The nanobody in this run covers a patch near the C-terminus of a phosphoglycolate phosphatase from Myxococcia. The surface is made of loops, parts of helices and a little strand, with acidic and basic side chains scattered among nonpolar ones. Every structure and outcome here is computed rather than measured, so all statements about binding are a model's predictions.

Target sequence: MAEIKAIAFDFDGVVLENAHVKTEAFVELFAEYGAEAQARVKAHHLDNLGISRFKKFAWIYDNVLHEPLSEEQSKALGERFSALALDKVLAAPFVTGAREALTALVAHCPMFVVSGTPQEELDLIVDRRDLRSSFREVHGSPREKPVILADLLQRYKLSRDELLFIGDGMSDYKAAVAVGVEFLARDTPDLHDQWVSLEVELRPDLRTLVDVVRGWGRV

Starting nanobody: QVQLVESGGGLVQAGGSLRLSCAASGSSFIVLKVGWYRQAPGKQRELVATIFRGGGTTYADSVKGRFTISRDNAKNTVYLQMNSLKPEDTAVYYCRHVVRINGERYDYWGQGTQVTVSS

Numbering runs sequentially along each chain and follows no antibody scheme. Each step makes replacements in the nanobody and is compared with the parent, the best design so far.

## Step 1: R100H

R100H is predicted to be deleterious. In the parent, this CDR3 arginine lies against the target's D161 and forms salt bridges with D161 and E182. With histidine, the model cannot place the nanobody reliably. Histidine is shorter and mostly uncharged, which probably makes it a poor partner for these acids.

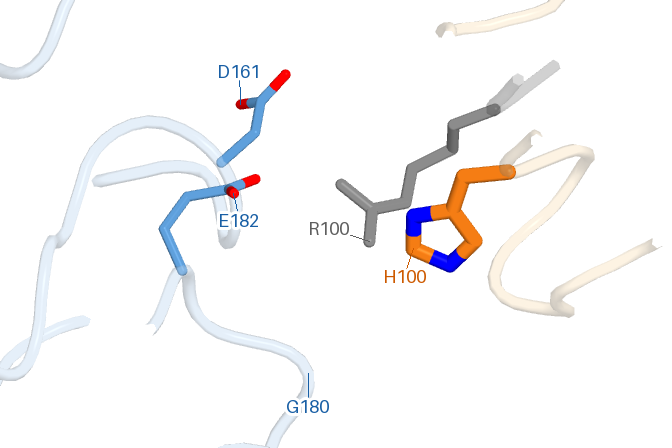
R100H near the target's D161, G180 and E182, with the old side chain in gray, the new one in orange and target residues in blue. Here and below, any dashes link polar atoms that lie close in one sampled model; the discussion ignores those that don't recur across predictions.

## Step 2: L32F+G54D

L32F+G54D scores far below the parent. L32 in CDR1 only grazes the target's E182, while the backbone of G54 in CDR2 hydrogen bonds to the target's E201 and R203. The variant has no dependable binding mode. Aspartate could crowd the loop or repel E201, but this step cannot separate the two replacements.

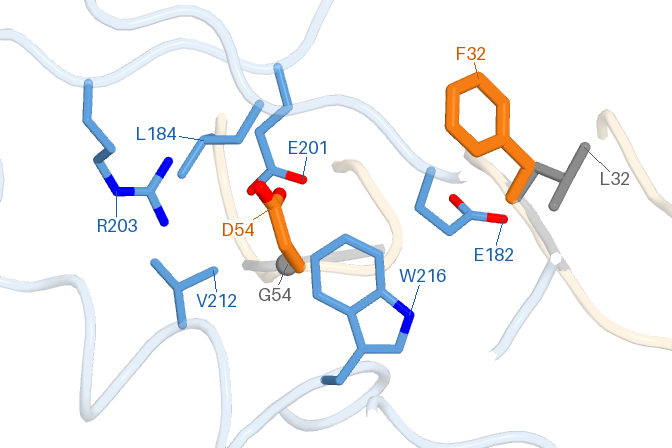
L32F+G54D laid onto the parent's pose, with target residues including E182, E201 and R203.

## Step 3: G56F

G56F is predicted to destabilize the complex severely. G56 ends a run of CDR2 glycines whose backbones hydrogen bond to the target's E201, and with phenylalanine the docking becomes uncertain. Glycine allows close approach and unusual backbone angles, and a large ring may interfere with either.

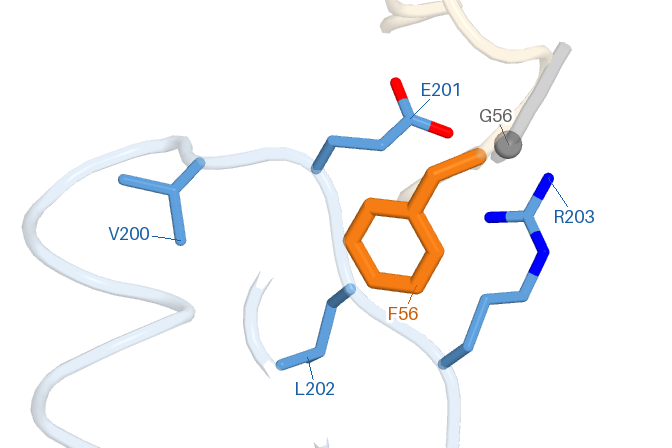
G56F beside the target's V200, E201, L202 and R203.

## Step 4: G54I

G54I is predicted to bind more weakly. The model no longer settles on an arrangement, so the parent's backbone bonds to the target's E201 and R203 cannot be counted on. Both an acidic and a nonpolar residue at this position have now appeared in losing variants, which suggests a need for glycine's small size or flexibility.

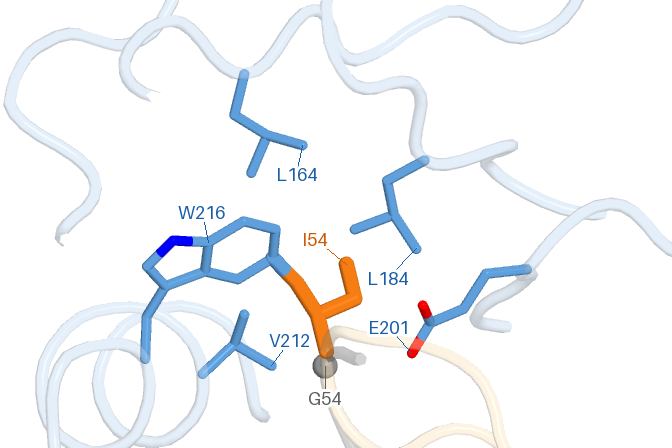
G54I among target residues including L184, E201 and W216.

## Step 5: G56L

G56L scores far below the parent. As with phenylalanine, a pose with a backbone bond to the target's E201 gives way to an unreliable one. The trouble therefore seems to extend beyond aromatic rings to bulky side chains generally.

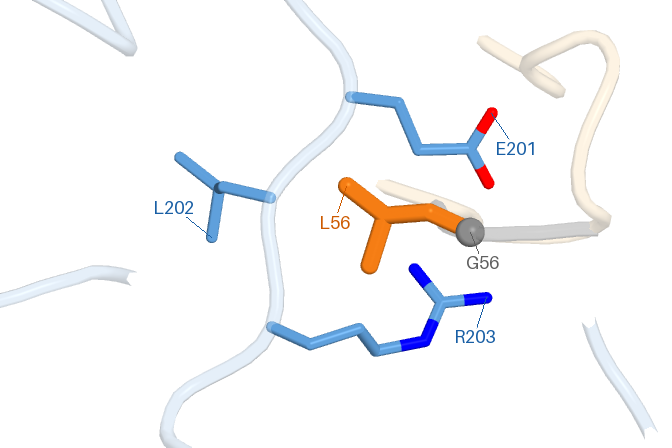
G56L next to the target's E201, L202 and R203.

## Step 6: D107E

D107E is predicted to be beneficial, and the variant becomes the parent. This CDR3 position makes no lasting contact with the target as either aspartate or glutamate. The charge stays the same, and the contacts do not explain the gain.

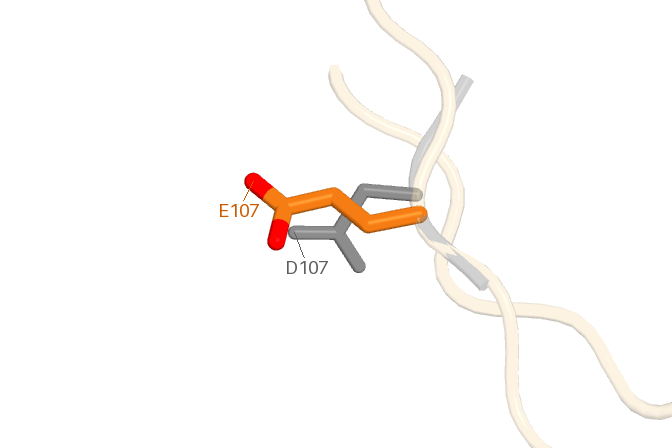
D107E, with no target residue close enough to be drawn.

## Step 7: F52T

With F52T, the nanobody is predicted to bind much more weakly. The CDR2 phenylalanine rests across the target's E199, V200 and E201, whereas the threonine variant has no trustworthy placement. A broad ring can cover backbone and the nonpolar stems of glutamates, and threonine is probably too small to do so.

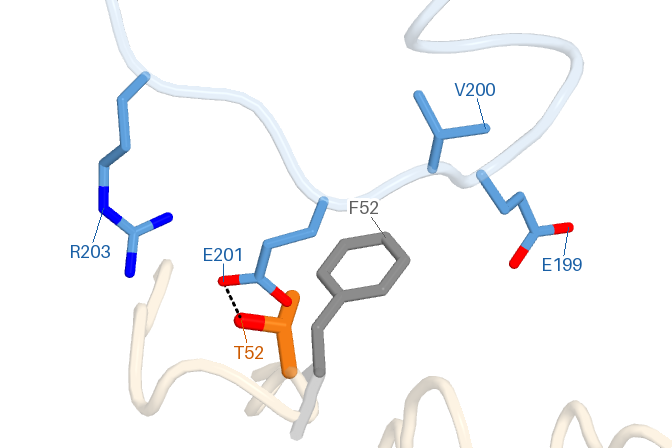
F52T by the target's E199, V200, E201 and R203.

## Step 8: R53Y

R53Y is predicted to be strongly deleterious. In the parent, R53 of CDR2 forms a salt bridge with the target's E182, hydrogen bonds to the backbone of A2 and leans on W216. Tyrosine leaves the pose unresolved. It might still lie against a tryptophan, but it lacks the positive charge that likely holds this residue in place.

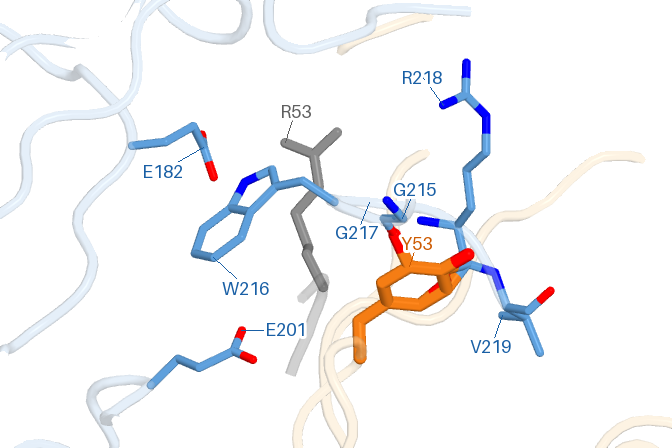
R53Y with target residues including E182, W216 and G217.

## Step 9: T58M

T58M is predicted to stabilize the complex and is carried forward. The CDR2 threonine has no steady contact, while methionine reaches the target's V196, E199 and L202. A long, flexible, nonpolar side chain plausibly suits this partly hydrophobic edge. Elsewhere, the binder's T50 gains a hydrogen bond to E199, and its N73 touches the target's M1 and bonds to the backbone of G217.

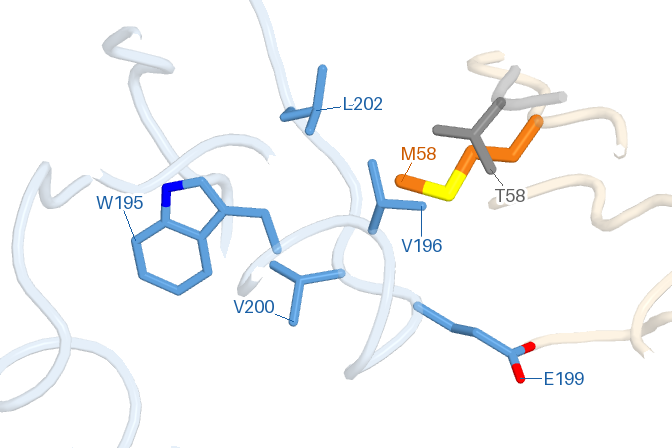
T58M alongside target residues including V196, E199 and L202.

## Step 10: V34P

V34P scores well below the parent, a large drop. V34 in CDR1 makes no persistent target contact, yet with proline the model loses a definite pose. The effect may be indirect: proline lacks a backbone NH and could distort the strand carrying the binder's K33, which binds the target's E199.

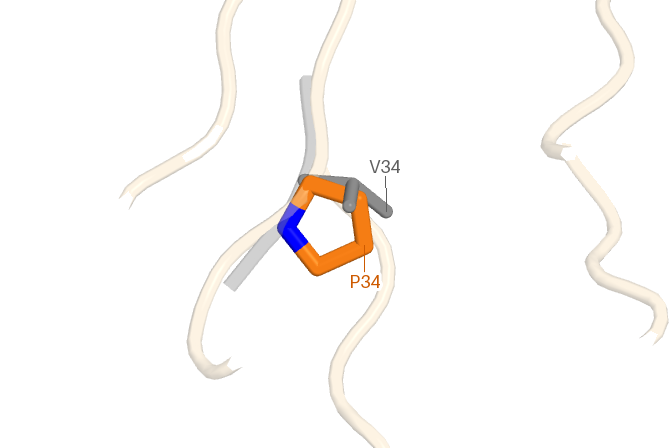
V34P laid onto the parent's pose, with no target residue near enough to be drawn.

## Step 11: T57L+G103D

T57L+G103D scores above the parent, and both replacements are kept. Position 57 in CDR2 stays clear of the target, and position 103 in CDR3 only brushes the target's R160 before and after. The binder also loses the T50 bond to E199, the M58 contact with L202 and the N73 contact with M1. An acid near R160 could be favorable, but the contacts do not account for the gain, and neither replacement is tested alone.

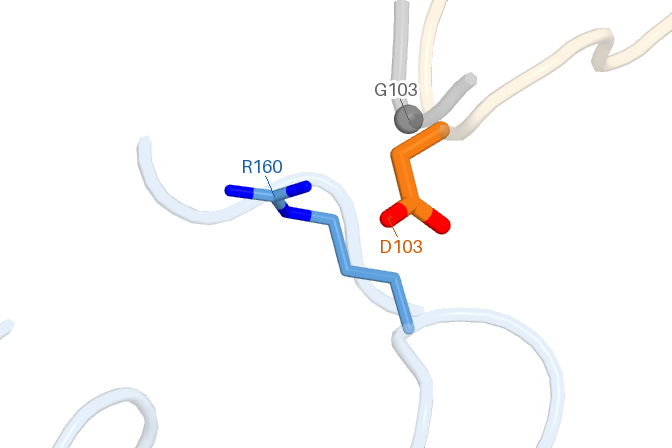
G103D near the target's R160.

## Step 12: I30V+R105N

I30V+R105N is predicted to bind more weakly. I30 in CDR1 lightly touches the target's A2 and D161, and R105 in CDR3 forms a salt bridge with E182. Neither shorter residue keeps a steady contact. Losing the charge pair is a plausible cause, though the valine may contribute.

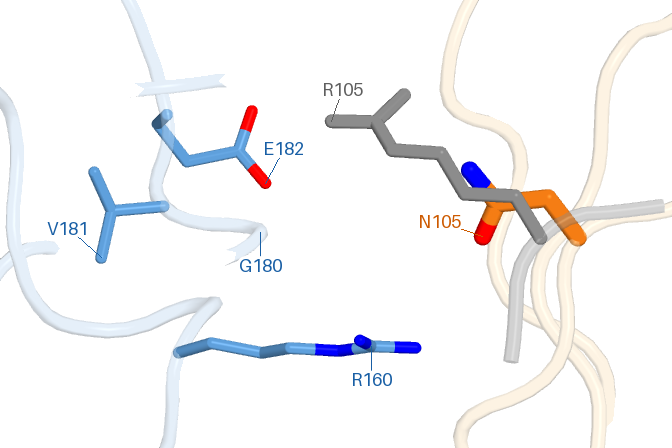
R105N with the target's R160, G180, V181 and E182.

## Step 13: I30L

I30L is predicted to be neutral, so the parent keeps isoleucine. Leucine sits more fully against the target's A2 and D161, which isoleucine only skims. The position seems to tolerate either shape, and the closer contact brings no clear benefit.

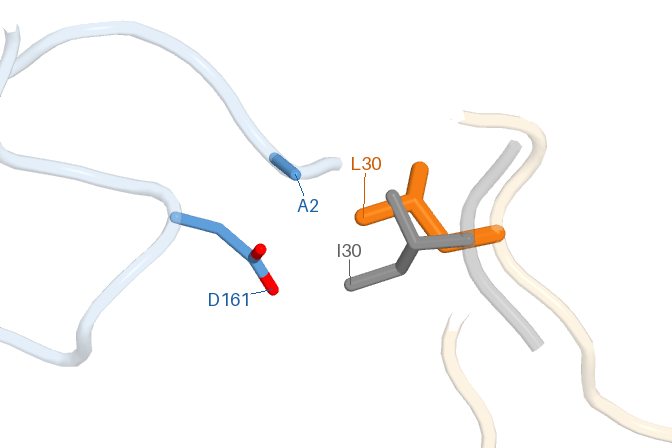
I30L beside the target's A2 and D161.

## Step 14: F52P

F52P is predicted to destabilize the complex greatly. The ring that covers the target's E199, V200 and E201 is removed again, and again no convincing pose emerges. Proline may strain the loop, but its similarity in outcome to threonine points to lost surface coverage.

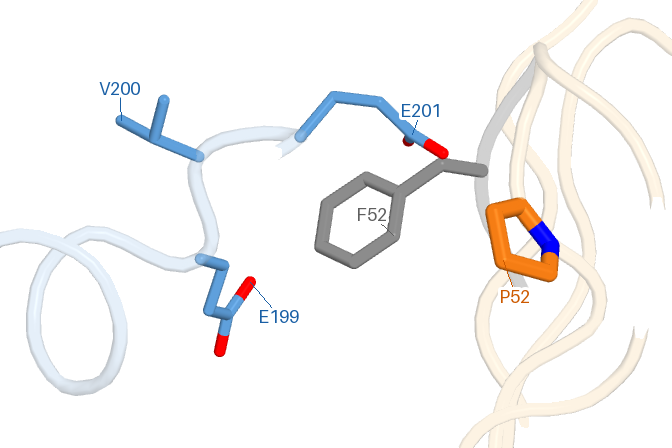
F52P at the target's E199, V200 and E201.

## Step 15: T50S+R96E

T50S+R96E scores far below the parent. In CDR2, serine gives up the faint contact of T50 with the target's E199. In CDR3, the salt bridge from R96 to E199 turns into two negative charges close together. The binder's K33 gains a salt bridge with E199 but loses its bond to that residue's backbone, and R100 loses a bond to the backbone of the target's G180. Repulsion is the likeliest cause, although R96E is never tried by itself.

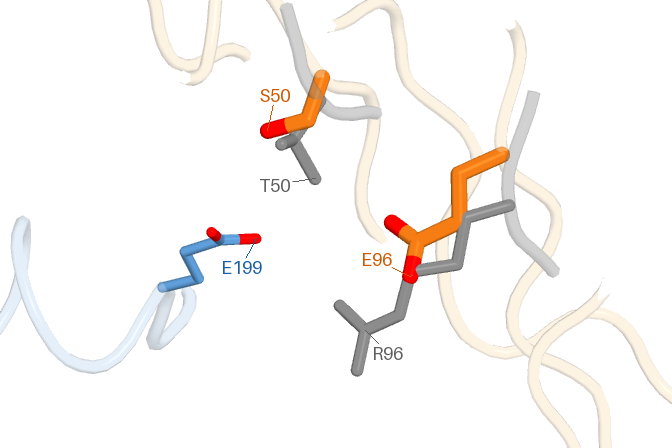
T50S+R96E around the target's E199.

## Step 16: L32F

On its own, L32F is predicted to be deleterious. Leucine barely reaches the target's D161 and E182, whereas phenylalanine presses against E182, and the binder's V31 gains contact with the target's V219. The added contact does not help, perhaps because the ring crowds an acid that the binder's arginines pair with. This replacement may thus explain part of the loss in step 2, though the parent has since changed.

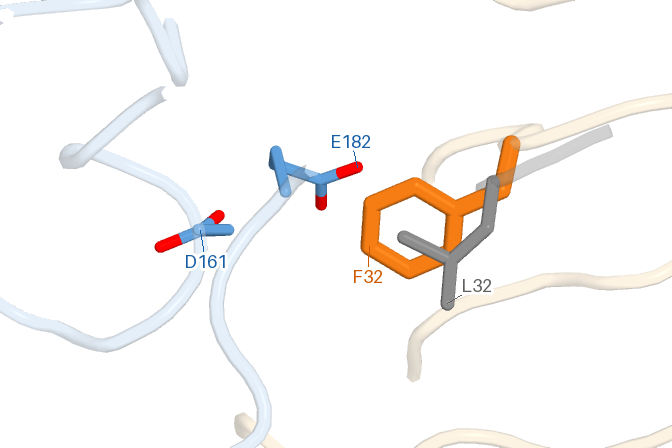
L32F next to the target's D161 and E182.

## Step 17: L32V

L32V is predicted to bind more tightly and becomes the parent. Valine retains only a slight touch on the target's E182, and the new contacts appear in CDR3. R100 now lies against the target's R160, while D103 meets S159 and hydrogen bonds to the backbone of R160. Since a larger residue here scores lower and a smaller one higher, valine may be leaving room for CDR3 to settle.

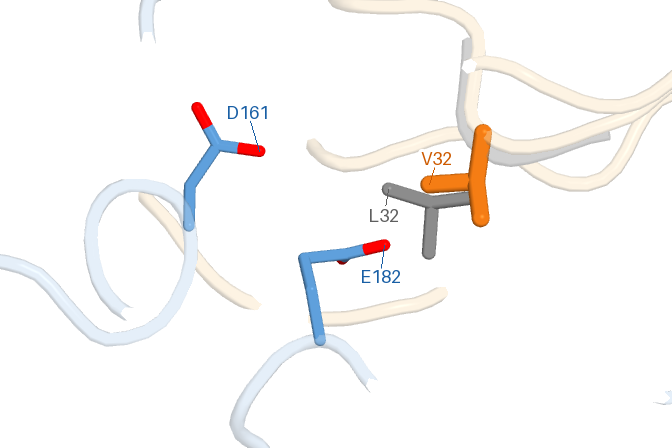
L32V next to the target's D161 and E182.

## The final design

The best design overall carries L32V+T57L+T58M+G103D+D107E. It scores far above the starting nanobody, and its interface is modelled with confidence.

Final nanobody: QVQLVESGGGLVQAGGSLRLSCAASGSSFIVVKVGWYRQAPGKQRELVATIFRGGGLMYADSVKGRFTISRDNAKNTVYLQMNSLKPEDTAVYYCRHVVRINDERYEYWGQGTQVTVSS

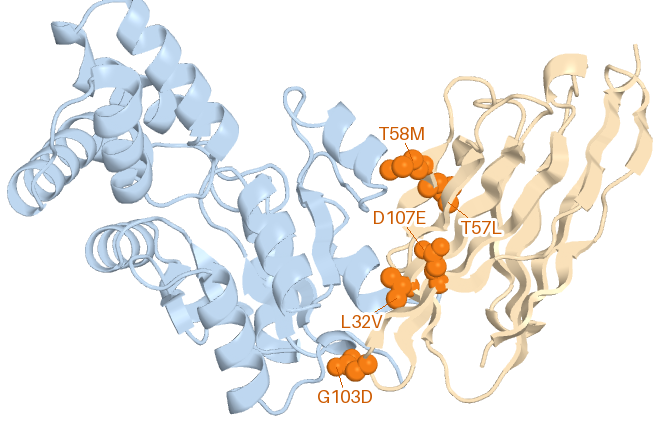
The final complex, with the target in pale blue, the binder in pale orange and side chains that differ from the start as orange spheres.

## What this target wants

Along the target's E199 to R203, the predictions favor a close fit from CDR2. That means a broad ring at binder position 52 and glycines at 54 and 56, which join G55 in backbone bonding to E201. Methionine at 58 extends the contact to the target's V196. E199 is met by the binder's K33, Y37 and positively charged R96.

At the target's D161 and E182, the predictions favor long cationic side chains: R53, R100 and probably R105. A small nonpolar residue does best at neighboring binder position 32, while 30 accepts isoleucine or leucine. In the final model, the binder's D103 and E104 form salt bridges with the target's R160, although their separate value is untested.

The predictions argue against bulk in the CDR2 glycines or at 32, shrinking F52, proline at 34, removing the interface arginines, and placing an acid opposite the target's E199.